The target was a DUF4232 domain-containing protein from Streptomyces.

Target sequence: MPPLGAVVTTGVVDTAMGRRATVLELKNCGTRPYDVNGYPRIGALDANREALELTVTHDHPYTDAGRDQGPKPLTIMPGQSVKSVLNWNNRVTSFDPVTEGAYLVVTPRDGETPQTLPFRLDIGTSGELDVTAWARDLLG

Starting minibinder sequence: DVKIYIDWEEVLEIYKAKDTEGKRYELHKKRFRLKGEVFIGYELLSVDGDDRYNVAYAEDYDDIVRYMRRELDINSWELV

All structures and binding effects described here were predicted by computation, and none was measured experimentally.

The first step combined three binder mutations: isoleucine 4 to valine, phenylalanine 32 to isoleucine and glutamate 71 to arginine. Together they were predicted to be severely damaging. In the starting design, Ile4 lay against the target's Thr15, Ala16, Arg19, Arg20 and Ala21, Phe32 rested on its Met17, and Glu71 only grazed the target. The variant could not be placed reliably. Shrinking two hydrophobic side chains may have loosened the fit, but no mutation could be singled out.

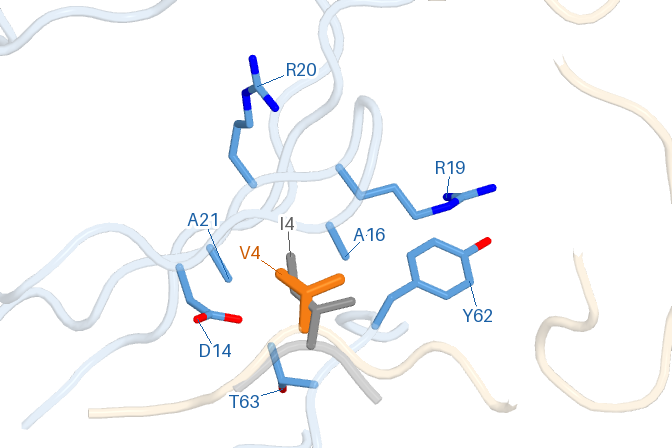
Isoleucine 4 to valine near the target's Asp14, Ala16 and Arg19 to Ala21, with the old side chain gray, the new one orange and target residues blue. Only one of the repeated predictions is pictured each time, with dashes for its possible hydrogen bonds; the description keeps to bonds found in a majority of the models.

Next, arginine 66 to methionine, in the binder's first helix, was predicted to be tolerated. Arginine had leaned on the target's Phe95, whereas methionine leaned on Ser94. The binder's Asp63 and Arg70 gained hydrogen bonds to that serine, while its Glu59 lost a salt bridge to the target's Arg91 and Arg70 let go of the Phe95 backbone. These exchanges apparently balanced, and the starting design remained the current lead.

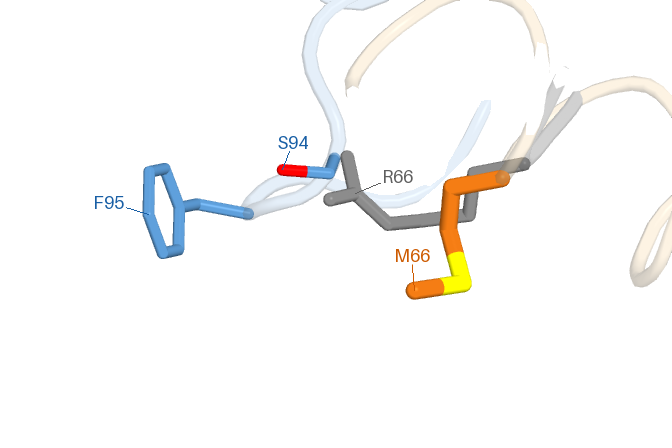
Arginine 66 to methionine beside the target's Ser94 and Phe95.

Leucine 34 to phenylalanine, in the binder's second strand, was predicted to strengthen binding. Both side chains touched the target's Arg19 and Tyr62, but a flat aromatic ring may suit those partners better, since it can stack with arginine and tyrosine alike. The binder's Phe32 also reached Arg19 and its Val2 reached the target's Ala21, although its Lys3 lost hydrogen bonds to the target's Asp64. This variant became the current lead.

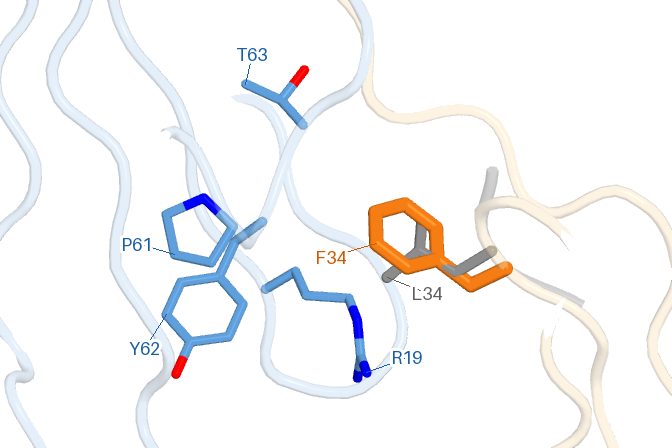
Leucine 34 to phenylalanine beside the target's Arg19 and Tyr62.

With phenylalanine 34 changed to methionine, the binder was predicted to bind more weakly. Methionine still met the target's Arg19 and Tyr62, but the neighboring gains of the previous step disappeared, and the binder's Asn54 lost its hydrogen bond to the target's Asn90. As with leucine, hydrophobicity alone seemed not to match the ring, so Phe34 stayed.

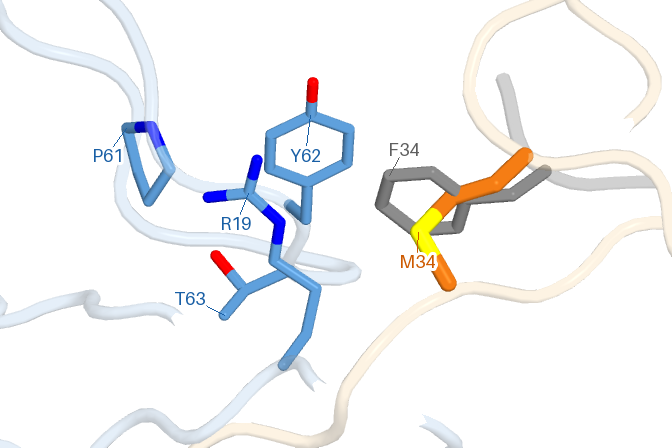
Phenylalanine 34 to methionine beside the target's Arg19 and Tyr62.

For alanine 58 to tyrosine, in the binder's fourth strand, the predicted effect was negative. Alanine had just brushed the target's Arg91 and Val92, and tyrosine found no lasting partner. Further along the strand, Asn54 lost hydrogen bonds to the target's Arg20 and Asn90. The bulky ring may have disturbed how this strand sat, and it was not kept.

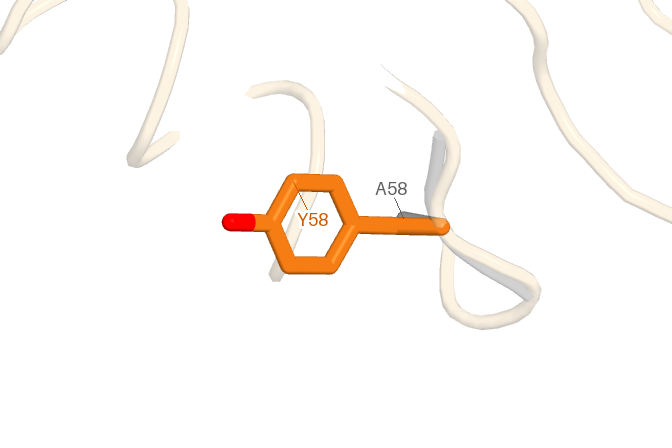
Alanine 58 to tyrosine, with the old binder overlaid on the new pose and no target residue close enough to show.

The following step changed tyrosine 5 to lysine, glutamate 71 to lysine and asparagine 75 to tyrosine, with essentially no predicted effect. Binder position 5 lost a marginal contact with the target's Asp64, position 71 eased away from its Val98, and position 75 made no stable contact either way. All three were peripheral, which probably explained the indifference. The current lead was unchanged.

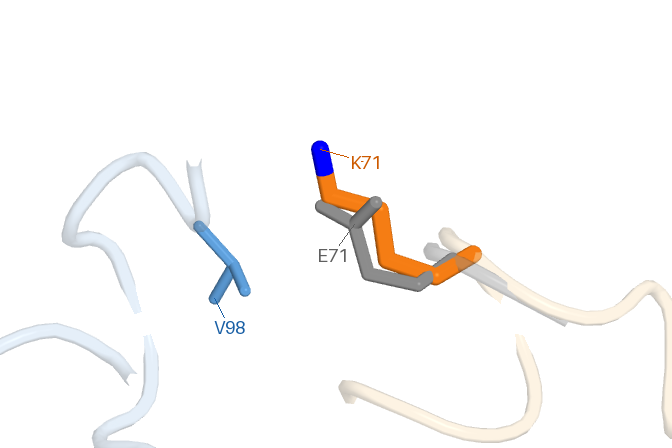
Glutamate 71 to lysine beside the target's Val98.

Aspartate 63 to glutamate, in the binder's first helix, was predicted to be tolerated. The longer side chain kept the same charge and the same contact with the target's Thr93. The binder's Glu59 added packing against the target's Arg91, but no clear advantage followed, and the mutation was set aside.

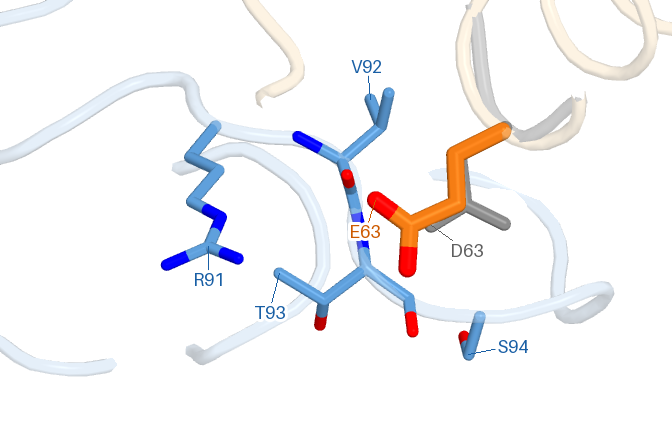
Aspartate 63 to glutamate near the target's Arg91 to Ser94.

Changing phenylalanine 34 to aspartate left predicted binding about the same. Aspartate gave up the target's Tyr62 but formed a salt bridge with its Arg19, although the binder's Lys35 now lay close to that like-charged arginine. Charge pairing plausibly replaced what the ring had supplied, an option that neither leucine nor methionine had. The current lead kept Phe34.

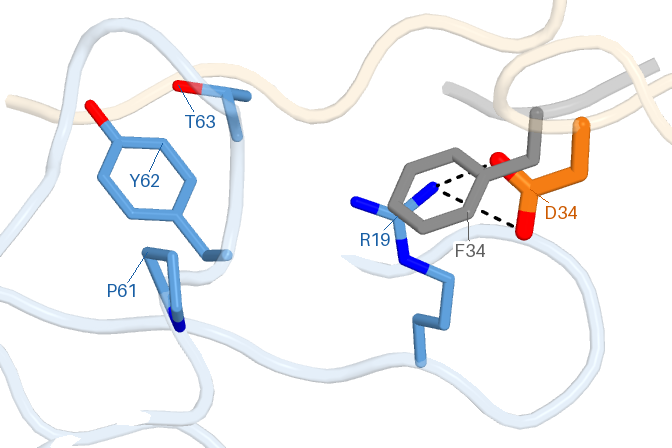
Phenylalanine 34 to aspartate beside the target's Arg19 and Tyr62.

Lysine 35 to isoleucine, asparagine 54 to glutamate and arginine 66 to threonine were together predicted to weaken binding. The binder shifted on the target, with Ile35 settling on the target's Tyr62 and Thr66 on its Ser94. Glu54 did not retain asparagine's hydrogen bonds to the target's Arg20 and Asn90, and the binder's Val2 left the hydrophobic patch of Ala21, Val23 and Val85. Those losses probably outweighed the new packing, though their cause could not be assigned to one mutation. None was carried forward.

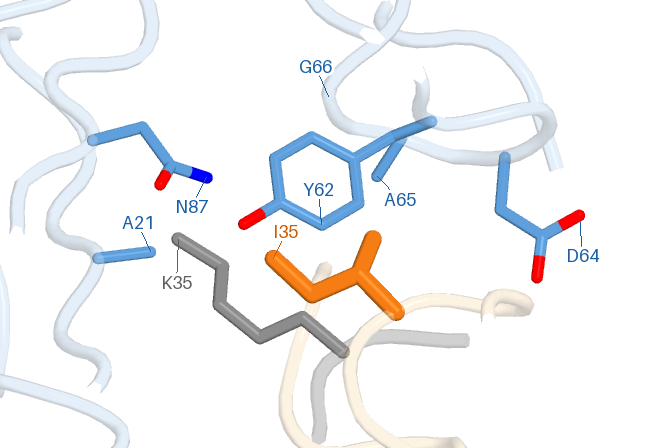
Lysine 35 to isoleucine near the target's Tyr62 and Asp64, with the old binder overlaid on the new pose.

The predicted effect of aspartate 63 to serine was neutral. Serine kept the contact with the target's Thr93 and hydrogen-bonded to the Ser94 backbone, while the binder's Arg70 lost its bond to the target's Phe95. A negative charge thus seemed dispensable at position 63, but the current lead stood.

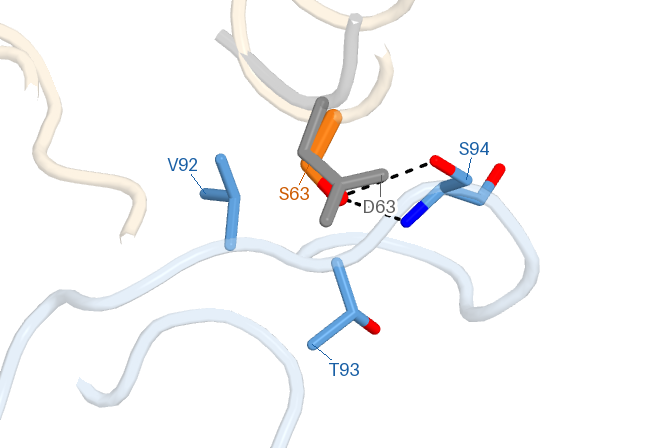
Aspartate 63 to serine beside the target's Val92, Thr93 and Ser94.

Another step joined valine 55 to lysine, glutamate 59 to arginine and arginine 70 to tryptophan, and its predicted effect was strongly negative. No trustworthy binding pose emerged. In the current lead, the Val55 backbone bonded to the target's Asn90, Glu59 paired with its Arg91, and Arg70 bonded to its Phe95 backbone. Placing positive charges near Arg91 could have caused repulsion, but the bulky tryptophan might also have interfered. The set was discarded.

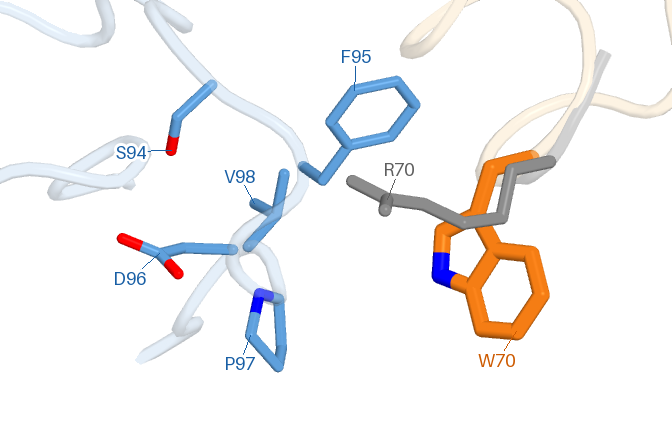
Arginine 70 to tryptophan near the target's Ser94 to Val98, with the variant overlaid on the earlier design's pose.

Valine 2 to leucine, in the binder's N-terminal loop, was predicted to be tolerated. Leucine covered the target's Ala21, Thr22, Val23 and Val85 as valine had, and traded Ala65 for Thr63. This largely hydrophobic patch appeared to accept either branched side chain, and valine was retained.

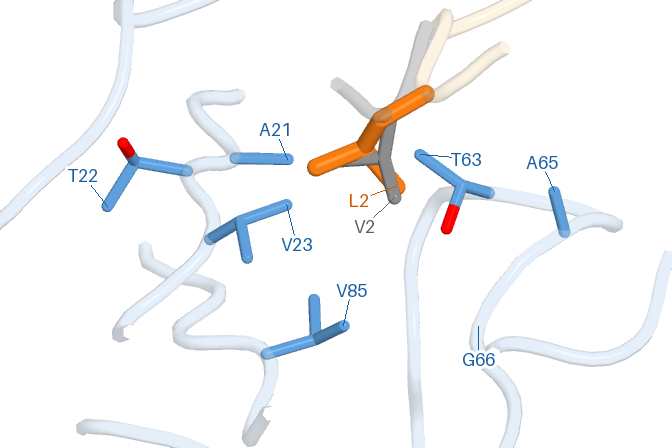
Valine 2 to leucine among the target's Ala21, Thr22, Val23 and Val85.

Glutamate 43 to lysine, in the binder's third strand, was predicted to weaken binding greatly. Lysine actually made fuller contact with the target's Met17 than glutamate had, yet the binder's Asn54 lost hydrogen bonds to the target's Arg20 and Asn90, and its Val2 lost Ala21. Met17 sits in a stretch that also carries Arg19 and Arg20, so reversing the charge may have been electrostatically costly. The contacts alone did not explain so large a drop. Glu43 stayed.

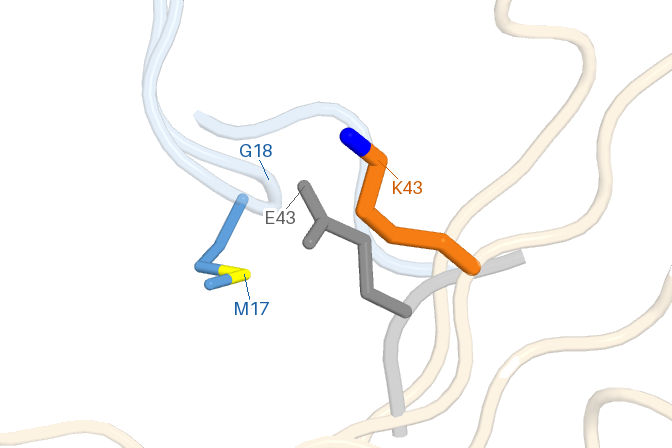
Glutamate 43 to lysine beside the target's Met17 and Gly18.

Lysine 3 to leucine, phenylalanine 39 to histidine and tyrosine 57 to histidine jointly made little predicted difference. The binder's Leu3 gained backbone-mediated bonds to the target's Asp14 and Asp64 and touched its Ala21, while Val2 was displaced from that patch. His39 had no stable partner. His57 lost the target's Met17 but hydrogen-bonded to Asn89 and preserved the backbone pairing with Val92. Gains and losses seemed to cancel, leaving the current lead in place.

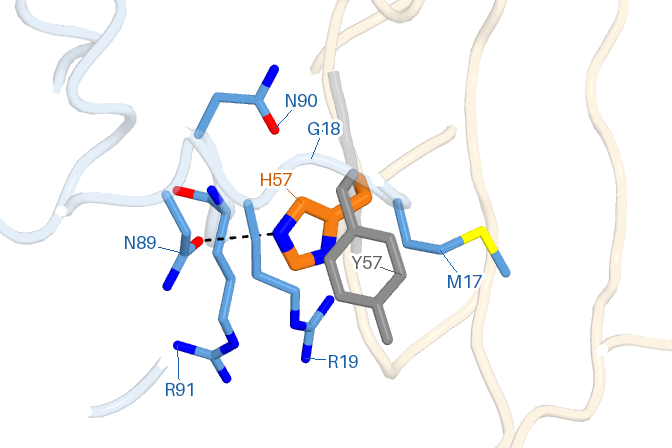
Tyrosine 57 to histidine near the target's Met17, Gly18 and Asn89 to Arg91.

With tyrosine 5 changed to serine, the binder was predicted to bind about as tightly as before. Serine made a hydrogen bond to the target's Asp64, which tyrosine had only skimmed. Such a bond may merely replace one to water, and the mutation was not adopted.

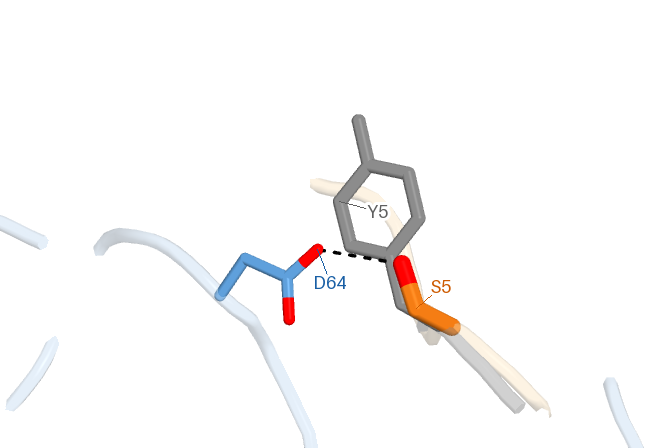
Tyrosine 5 to serine beside the target's Asp64.

Asparagine 54 to aspartate, aspartate 62 to asparagine and aspartate 63 to glycine were predicted to be advantageous as a group. Asp54 gave up the bond to the target's Asn90, but formed a salt bridge with Arg20 and hydrogen bonds to the backbone of Met17 and Gly18. A short acidic side chain plausibly fitted this turn better than the glutamate tried in another combination. The binder's Asn62 and Gly63 made only glancing contacts around the target's Ser94. Its Glu43 gained a bond to the Met17 backbone and its Ala58 reached the target's Val92, while Glu59 exchanged its salt bridge to Arg91 for packing. Although Asp54 offered the clearest explanation, it was never tested alone. All three mutations entered the current lead.

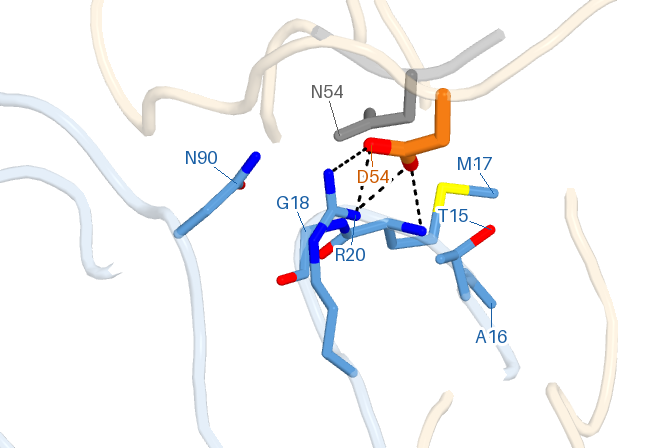
Asparagine 54 to aspartate beside the target's Met17, Gly18, Arg20 and Asn90.

That design was the best overall. It carried Phe34, Asp54, Asn62 and Gly63, had a confidently modelled interface, and was predicted to bind far more tightly than the starting design.

Final sequence: DVKIYIDWEEVLEIYKAKDTEGKRYELHKKRFRFKGEVFIGYELLSVDGDDRYDVAYAEDYNGIVRYMRRELDINSWELV

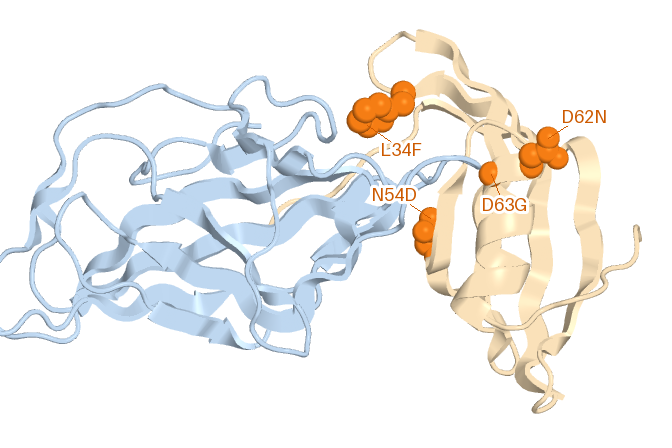
The whole final complex, with the target pale blue, the binder pale orange and the side chains that differ from the start as orange spheres.

The predictions favored a binder that wrapped the target's Thr15 to Val23 segment in hydrophobic side chains: valine or leucine at position 2 on Ala21, Val23 and Val85, Ile4 along Thr15 to Ala21, and Ile6 and Phe32 on Met17. At position 34, facing the target's Arg19 and Tyr62, they favored phenylalanine or aspartate over leucine or methionine. They also favored acidic residues near this arginine-bearing stretch, namely Glu43 and, with less certainty, Asp54. A second anchor came from the backbones of the binder's Val55 and Tyr57, bonded to the target's Asn90 and Val92, while positions 5, 63 and 66 were permissive. The predictions argued against lysine at 43 and a bulky ring at 58. On the weaker evidence of combined mutations, they also discouraged trimming Ile4 and Phe32 together or adding positive charge near the target's Arg91.